# Interface chemistry of an antibody Fv designed against a DUF5615 protein

The target was a DUF5615 domain-containing protein from Terriglobia, possibly a single domain of it: MKFLLDENLSELHAKTLRSMGHDVVSVVELGLSGADDLDVRDAAIEQARILVTLDADFANILRYPPANTPGVVRLRLHPAVEEAIDTMLRYAIPRLAGINLSGKLAVVDERKIRIRG

The starting design was an antibody Fv with heavy and light variable domains: VH: EVQLQESGPSLVKPSQTLSLTCSVTGDSITNRFWSWIRKFPGNKLEYMGYILSEEYKNYHPSLKSRISITRDTSKNQHYLQLSSVTTEDTATYYCANFSHDYWGEGTLVTVSA VL: DIVLTQSPATLSVTPGDSVSLSCRASQSISNSLHWYQQKSHESPRLLIKYANTLESGIPSRFSGSGSGTDFTLSINSVETEDFGMYFCQQVVVFPLTFGGGTKLEIK

Computed backbone of the complex, before any changes:
């Protein structure tokens, strides 16, 4: 899978996804640090990458529709401790493999993975 | 409503293993991350570790050689084991969810000869 | 490990006073700091998330501010029910660490 990691995800998270065999680029690597959510969404579309984010705004499908995107994965964990988010990625990403996320929002929390769109 | 209750011995001898149970009602333990925290005399708090599943858990580095956090999903319980205890492990032990908005009442464990 | 230093260790006040409690981190933690209250014989209670977000059910006289390394918990017009221990906690990296606490006591 091809991923774009939002600014709120770290190099640890990028390394974890790469160790699983995925093609990963970060918002920081694209020089988009501090960019608004629409610019990040547009970058994911342009790069043909699934956006991975902690940001609640991307769960608002009326404002940020997943349509015409390669997909969005929103991780919901509070507190968003780096190692705990890493644990959540190791749990969730294999379970999303084989699902076509194009035009869809996957919301991952402690209880379950939900696919919308 | 989620409720947590610690249980186990209140007195443990040095070199023994401290074993505590956290019983959860109102939700399945498979739906959340769960934590153990302890409070020493003198009001010092220590985050001991968390469990999501048997394969996914993390421990405080200073405790890693002596601590085990496990669960039994059929009983909806998770457990703390701390081996080779000393008097410095005397503390009130709490279970909590990872986001810390649900806490058990705490149980005082005294390590004394 | 990230060390959190709380000051003062003890703060003696009269009900109705306004107070500020300090928490300083050994390195930048952005806004990843929580505040807890613990009264005698009770479990800790989450007050403030992420430096300044008030937890549901917490009175509006409590507020938090700061970012980076310097954080403040403020209580506007202390009530008798507010006396007890206050702890900060960093939630950015494991191991999660707490400050040493501030005891708020009646003068």
């Amino acid at each position: 899978m091809k991923f774009l990691l939002d600014e709120n995800l770290s190099e640890l998270h990028a390394k974890t996804l790469r160790s699983m065999g995925h093609d990963v680029v970060s918002v920081v690597e694209l020089g988009l640090s501090g960019a608004d959510d629409l610019d990040v969404r547009d970058a994911a579309i342009e790069q043909a990458r699934i956006l991975v984010t902690l940001d609640a705004d991307f769960a608002n499908i009326l404002r940020y529709p997943p349509a015409n995107t390669p997909g969005v994965v929103r991780l919901r964990l509070h507190p968003a401790v780096e190692e705990a988010i890493d644990t959540m990625l190791r749990y969730a990403i294999p379970r999303l493999a084989g699902i076509n996320l194009s035009g869809k929002l996957a919301v991952v929390d402690e209880r379950k993975i939900r696919i919308r769109g | 409503e989620v409720q947590l209750q610690e249980s186990g011995p209140s007195l443990v001898k040095p070199s023994q293993t401290l074993s505590l149970t956290c019983s959860v009602t109102g939700d399945s333990i498979t739906n959340r991350f769960w934590s153990w925290i302890r409070k020493f005399p003198g009001n010092k708090l220590e985050y001991m570790g968390y469990i999501l599943s048997e394969e996914y858990k993390n421990y405080h580095p200073s405790l890693k050689s002596r601590i085990s956090i496990t669960r039994d999903t059929s009983k909806n319980q998770h457990y703390l084991q701390l081996s080779s205890v000393t008097t410095e492990d005397t503390a009130t032990y709490y279970c909590a969810n990872f986001s810390h908005d649900y806490w058990g009442e705490g149980t005082l464990v005294t390590v004394s000869a | 490990d990230i060390v959190l230093t709380q000051s003062p260790a003890t703060l003696s006040v009269t009900p109705g006073d306004s107070v500020s409690l300090s928490c300083r981190a050994s390195q930048s933690i952005s806004n990843s700091l929580h505040w807890y209250q613990q009264k005698s014989h009770e479990s800790p209670r989450l007050l403030i998330k992420y430096a300044n977000t008030l937890e549901s059910g917490i009175p509006s006289r409590f507020s938090g501010s700061g970012s980076g390394t310097d954080f403040t918990l403020s209580i506007n017009s202390v009530e008798t029910e507010d006396f007890g221990m206050y702890f900060c906690q960093q939630v950015v990296v494991f191991p999660l660490t707490f400050g040493g606490g501030t005891k708020l006591e009646i003068k």

The site on the target comprised a loop from Leu77 to Val81, a helical stretch bearing Glu82, Glu83, Ala84, Thr87, Met88, Arg90 and Tyr91, and a second loop bearing Glu110 and Arg111. Antibody residues are marked heavy or light and numbered sequentially along each chain. Each variant was made from, and compared with, the best design so far, called the working design. All structures and effects on binding described here were computed, and none was measured.

## CDR-L3 and the heavy-chain contacts with the target loops

The first variant, light Val92Ile, altered a CDR-L3 residue whose backbone was hydrogen-bonded to that of target Glu82. Predicted affinity stayed level, and the starting design was retained. Isoleucine made the same bond, which does not involve the side chain and so was probably indifferent to the extra carbon.

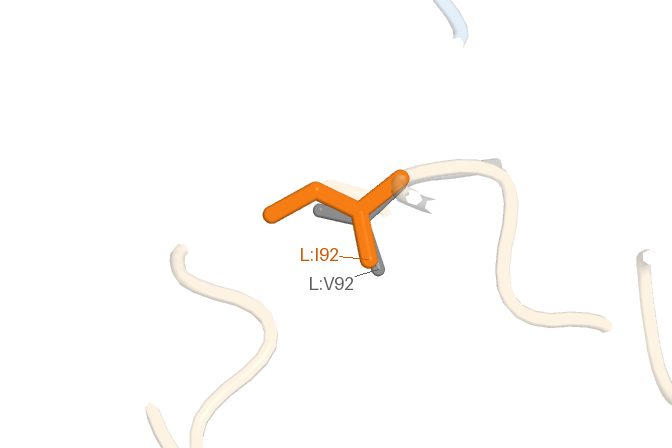
Light Val92Ile is shown with the old side chain in gray and the new in orange, while target residues, blue in these close-ups, are too distant to appear. In every panel, a dashed line is a polar contact in that particular model; the text follows the consensus of the predictions, so the two can differ.

Heavy Arg32Gly and heavy Ser99Val were tried together. The arginine, in CDR-H1, had only grazed target Glu110, and the serine, in CDR-H3, had lain lightly against target His78 and Pro79. Predicted affinity fell steeply, and the pair was discarded. No reliable complex could be modelled, and the comparison could not separate the two changes.

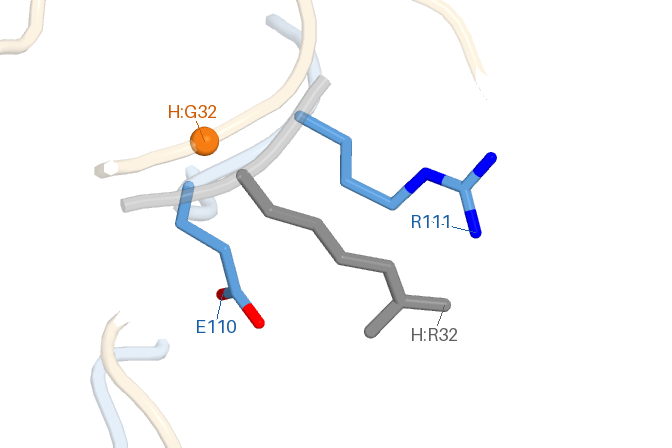
Heavy Arg32Gly is shown with target Glu110 and Arg111.

The same two marginal contacts were varied again with heavy Arg32Asn and heavy Ser99Met. This pair also brought a large fall in predicted affinity and was dropped. The binding arrangement was again uncertain. Both pairs had replaced the small, polar serine with a larger hydrophobic residue, but both had also removed the arginine.

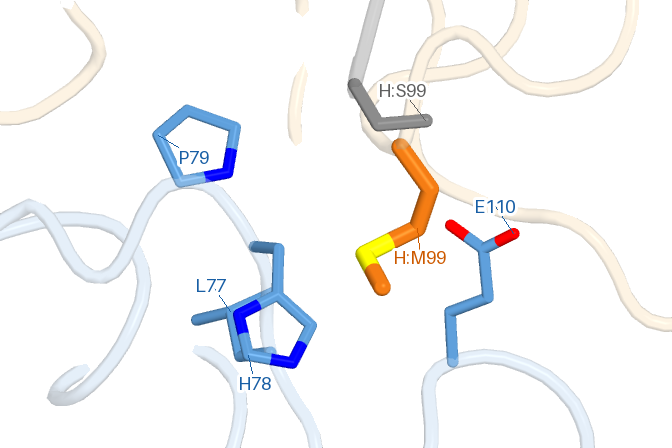
Heavy Ser99Met is shown with target Leu77, His78, Pro79 and Glu110.

Light Phe94Tyr added a hydroxyl to a CDR-L3 residue that rested against target Glu83 and hydrogen-bonded to it through its own backbone. Predicted affinity fell sharply, so phenylalanine stayed. Without a dependable model the cause was unclear, although the hydroxyl may have lacked room or a polar partner.

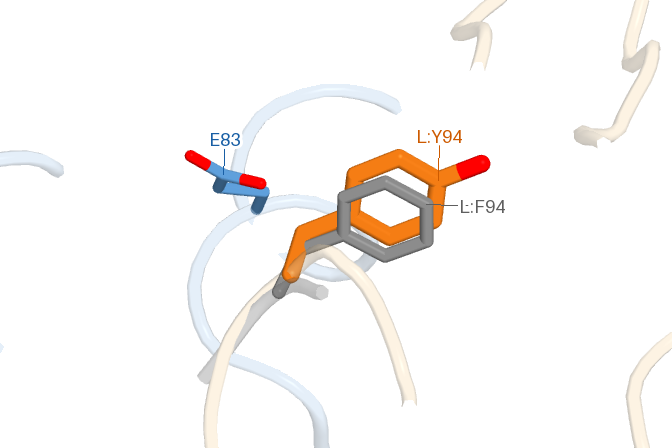
Light Phe94Tyr is shown with target Glu83.

Heavy Ser99Leu changed only the serine at the edge of target His78 and Pro79. The fall in predicted affinity was large, and the variant was set aside. It gave no convincing complex, but it showed that a change at this position could account for such a loss by itself. The serine probably occupied a tight space or supported the shape of CDR-H3.

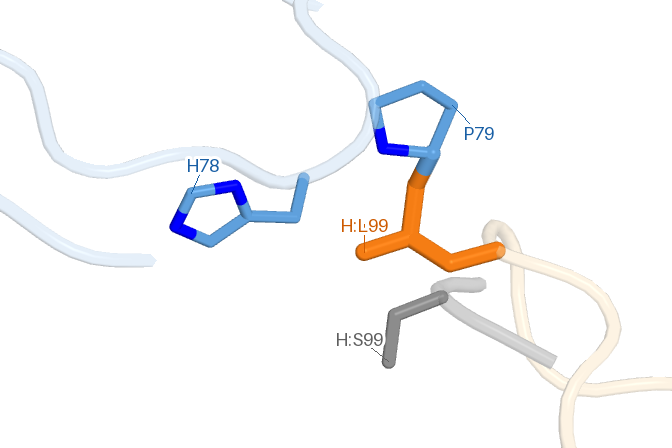
Heavy Ser99Leu is shown with target His78 and Pro79.

## CDR-H1 and CDR-L3

Heavy Asn31 lay against target Arg111, and their backbones shared a hydrogen bond. With heavy Asn31Asp, predicted affinity was essentially unchanged, and asparagine was kept. Rather than pairing with the arginine, the aspartate contacted and hydrogen-bonded to target Tyr91, while heavy Phe33 lost its backbone bond to target Glu110. The gains and losses apparently balanced.

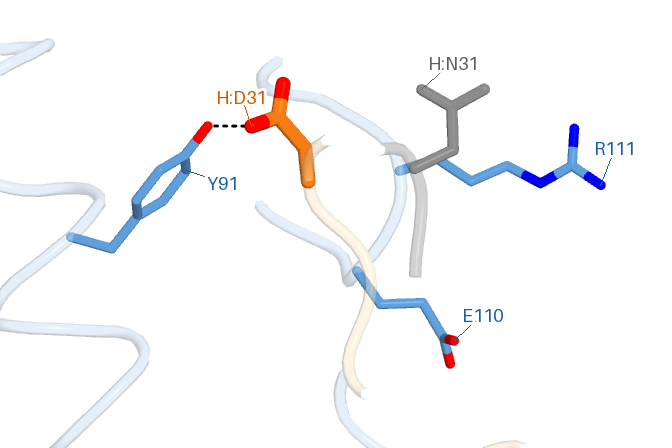
Heavy Asn31Asp is shown with target Tyr91, Glu110 and Arg111, with the old binder laid onto the new pose.

Heavy Phe33Tyr modified the ring that met target Leu77, on the residue whose backbone bonded to target Glu110. Predicted affinity fell markedly, and the change was rejected. No trustworthy placement of the antibody emerged. A hydroxyl is costly to bury without a partner, which may explain why tyrosine was a poor substitute against this hydrophobic surface.

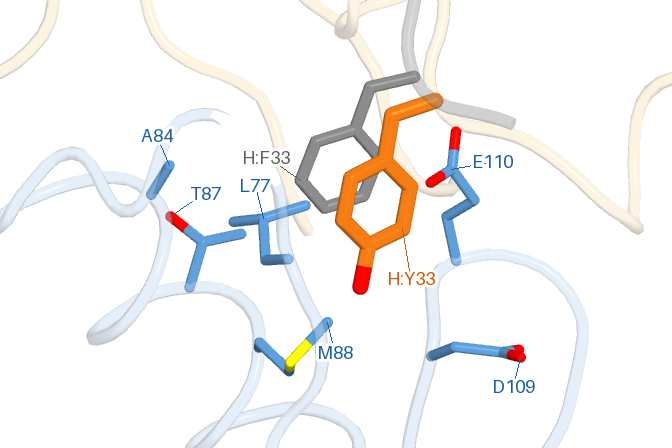
Heavy Phe33Tyr is shown with target Leu77, Ala84, Thr87, Met88, Asp109 and Glu110.

Light Val93Arg replaced a residue in only glancing contact with target Val81, Glu82 and Glu83. Predicted affinity rose, and this variant became the working design. The arginine touched the same residues just as lightly and formed no salt bridge, so direct contacts did not explain the rise. Longer-range attraction between its positive charge and the glutamates was a plausible cause.

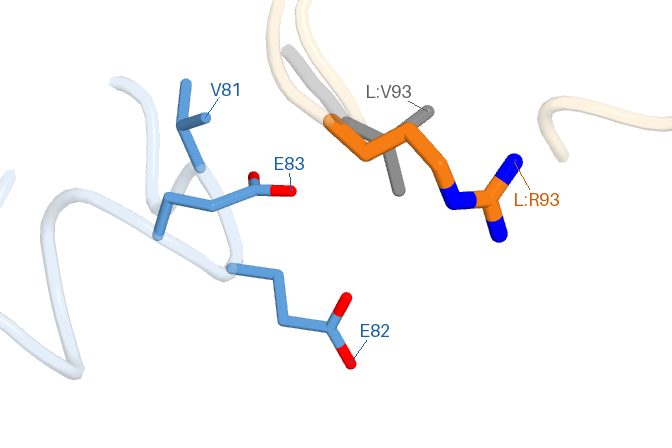
Light Val93Arg is shown with target Val81, Glu82 and Glu83.

Heavy Asn31Thr returned to the residue lying against target Arg111 and bonded to its backbone. Predicted affinity held steady, and the change was not adopted. Threonine preserved both interactions, and heavy Phe33 gained contact with target Thr87. Together with the aspartate variant, this suggested that the position accepted a range of small polar side chains.

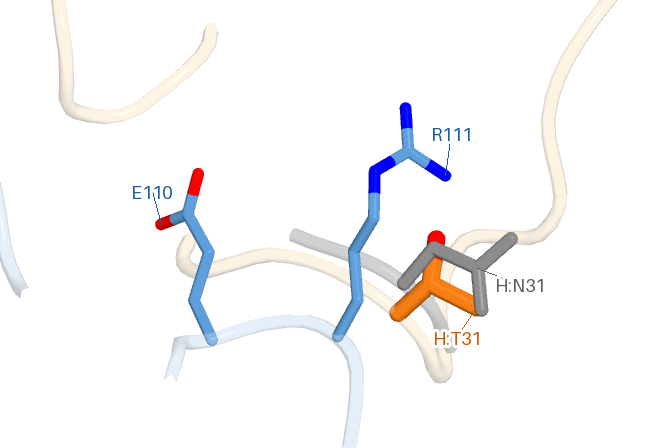
Heavy Asn31Thr is shown with target Glu110 and Arg111.

## CDR-H2 and CDR-L3 along the target helix

Heavy Tyr56Trp was combined with heavy Ser99Val. In the working design, the CDR-H2 tyrosine covered target Thr87, Arg90 and Tyr91 and hydrogen-bonded to the Arg90 backbone, while the serine still skirted target His78 and Pro79. Predicted affinity fell a long way, and neither change was kept. The complex could not be modelled with confidence. Because enlarging the serine had been damaging alone, the result said little about tryptophan.

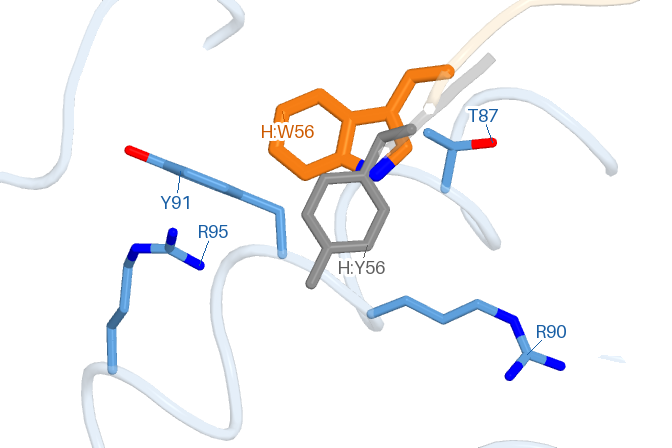
Heavy Tyr56Trp is shown with target Thr87, Arg90, Tyr91 and Arg95.

Heavy Tyr50Glu replaced a ring that sat against target Ala84 and Thr87, on a residue hydrogen-bonded to Thr87 and to the backbone of target Glu83. A severe fall in predicted affinity ruled it out. No credible pose remained to inspect, but glutamate probably failed to supply the ring's packing surface and brought a negative charge close to an acidic part of the helix.

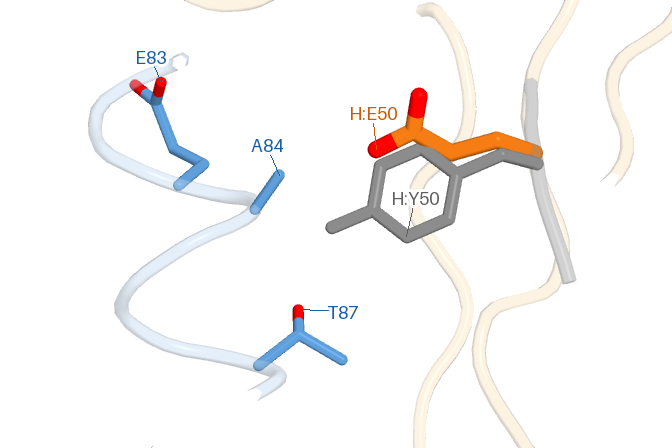
Heavy Tyr50Glu is shown with target Glu83, Ala84 and Thr87, with the variant laid onto the earlier design's pose.

Light Phe94Val shortened the side chain resting on target Glu83. Predicted affinity neither rose nor fell appreciably, and the working design stood. Valine retained both the packing and the backbone hydrogen bond to the glutamate. An aromatic ring therefore seemed unnecessary, and the earlier loss with tyrosine more likely reflected its added polarity or length.

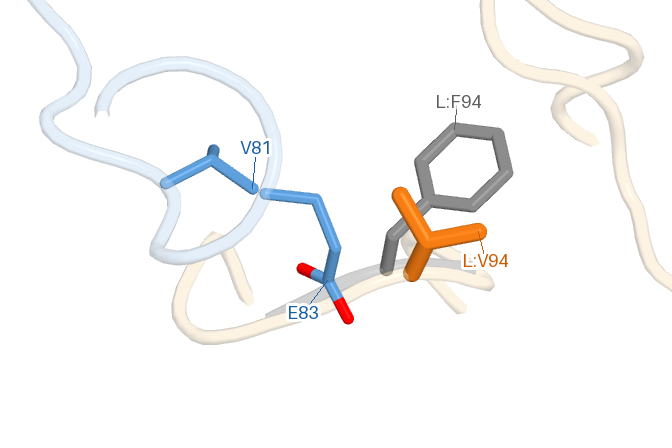
Light Phe94Val is shown with target Val81 and Glu83.

The next variant paired heavy Tyr50Trp, at the residue packed and hydrogen-bonded against the target helix, with light Val92Gly, at the backbone link to target Glu82. Predicted affinity fell, and the pair was abandoned. Tryptophan still covered target Ala84 and Thr87 but made none of the tyrosine's hydrogen bonds, and heavy Leu52 lost contact with target Tyr91. Glycine kept the backbone link. The missing bonds offered one explanation and a more flexible CDR-L3 another, since neither change was tested alone.

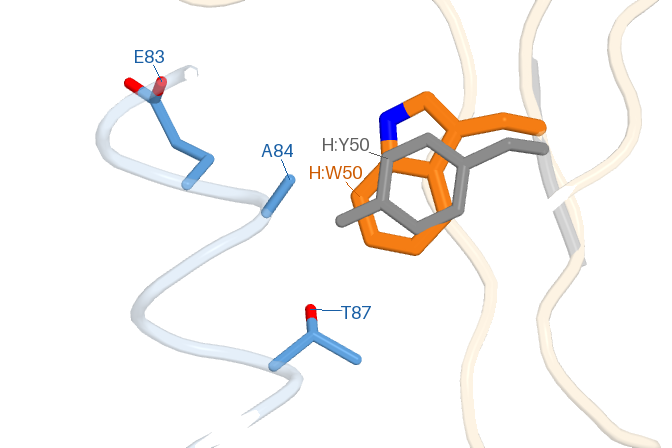
Heavy Tyr50Trp is shown with target Glu83, Ala84 and Thr87.

## The heavy-chain loops and CDR-L3

Heavy Arg32Gly was then made on its own, removing a side chain that brushed target Glu110 and Arg111. Predicted affinity rose, and the glycine joined light Arg93 in the working design. It remained at the fringe of Glu110, while heavy Phe33 gained contact with target Thr87 and lost its backbone bond to Glu110. Each shift had occurred before without effect, so the contacts did not account for the rise. Glycine may have let CDR-H1 settle more comfortably. The result also pointed to heavy Ser99Val as the likelier cause of the loss when those two changes were paired.

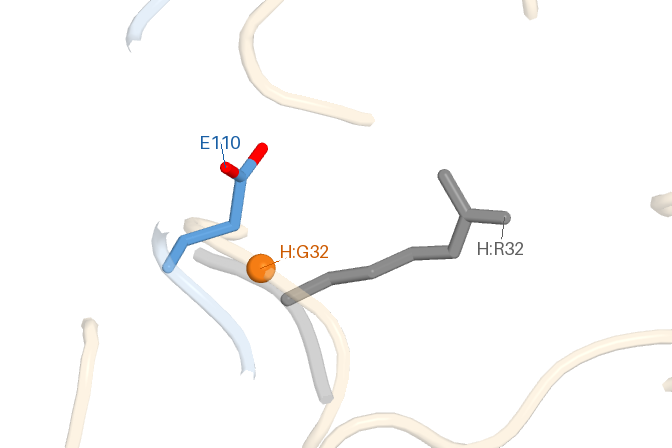
Heavy Arg32Gly is shown with target Glu110.

Heavy Ser99Phe, at the slight contact with target His78 and Pro79, was accompanied by light Val92Asp, at the backbone bond to target Glu82. Predicted affinity fell drastically, and both were discarded. The antibody could not be placed reliably. The loss matched every other enlargement of the serine, although an aspartate near the target's glutamates could also have contributed.

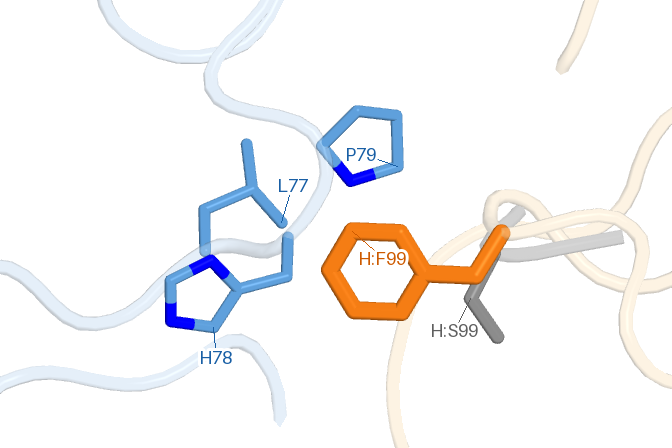
Heavy Ser99Phe is shown with target Leu77, His78 and Pro79, with the variant laid onto the earlier design's pose.

Heavy Leu52Tyr was made together with light Phe94Met. The CDR-H2 leucine had scarcely reached target Thr87 and Glu110, whereas the phenylalanine lay against target Glu83 and bonded to it through its backbone. Predicted affinity rose, and both changes were carried forward. The tyrosine packed against target Thr87, Tyr91 and Glu110 and hydrogen-bonded to the Glu110 backbone, and heavy Phe33 gained contacts with target Ala84 and Met88. Methionine preserved the interactions with Glu83. Fuller packing between the target's helix and second loop was a reasonable explanation, but the gain could not be assigned to either change alone.

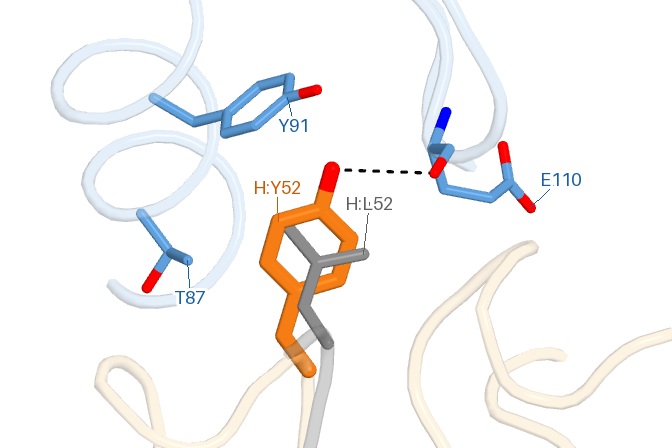
Heavy Leu52Tyr is shown with target Thr87, Tyr91 and Glu110.

## The interface as a whole

The best design carried heavy Arg32Gly, heavy Leu52Tyr, light Val93Arg and light Phe94Met. Its predicted affinity was far above that of the starting design, and its interface was modelled with confidence.

Its sequence was: VH: EVQLQESGPSLVKPSQTLSLTCSVTGDSITNGFWSWIRKFPGNKLEYMGYIYSEEYKNYHPSLKSRISITRDTSKNQHYLQLSSVTTEDTATYYCANFSHDYWGEGTLVTVSA VL: DIVLTQSPATLSVTPGDSVSLSCRASQSISNSLHWYQQKSHESPRLLIKYANTLESGIPSRFSGSGSGTDFTLSINSVETEDFGMYFCQQVVRMPLTFGGGTKLEIK

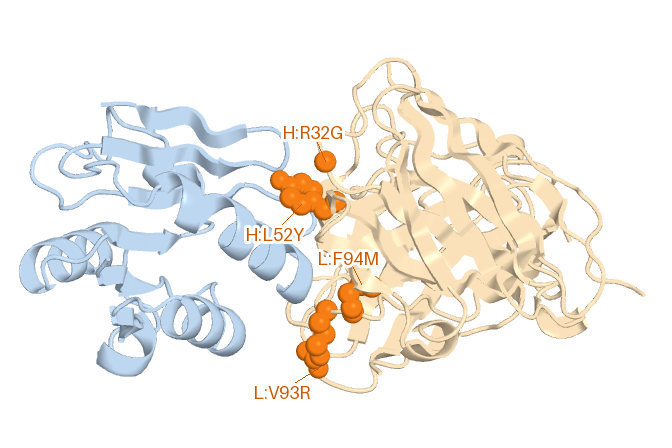
The final complex is shown with the target in pale blue, the binder in pale orange and the side chains that differ from the start as orange spheres.

The predictions favored an aromatic heavy-chain surface. Heavy Phe33 and Phe98 covered the hydrophobic patch around target Leu77 and Ala84, while heavy Tyr50, Tyr52 and Tyr56 lined the helix around target Thr87. Hydroxyls appeared useful where they had partners, as at heavy positions 50 and 52. Light His34, Tyr50 and Val91 surrounded target Pro79, light Leu96 met target Val81, and heavy Asp27 formed a salt bridge with target Arg111. These last residues, like heavy Phe98, were never varied.

In CDR-L3, the predictions favored intact backbone bonds to target Glu82 and Glu83, with valine or isoleucine at light position 92, arginine at 93 and a nonpolar side chain at 94. On the heavy chain they favored a small polar residue at 31, glycine at 32 and serine at 99. The changes they warned against were tyrosine at heavy 33 or light 94, glutamate at heavy 50, and a larger hydrophobic residue at heavy 99, however little the serine seemed to touch the target.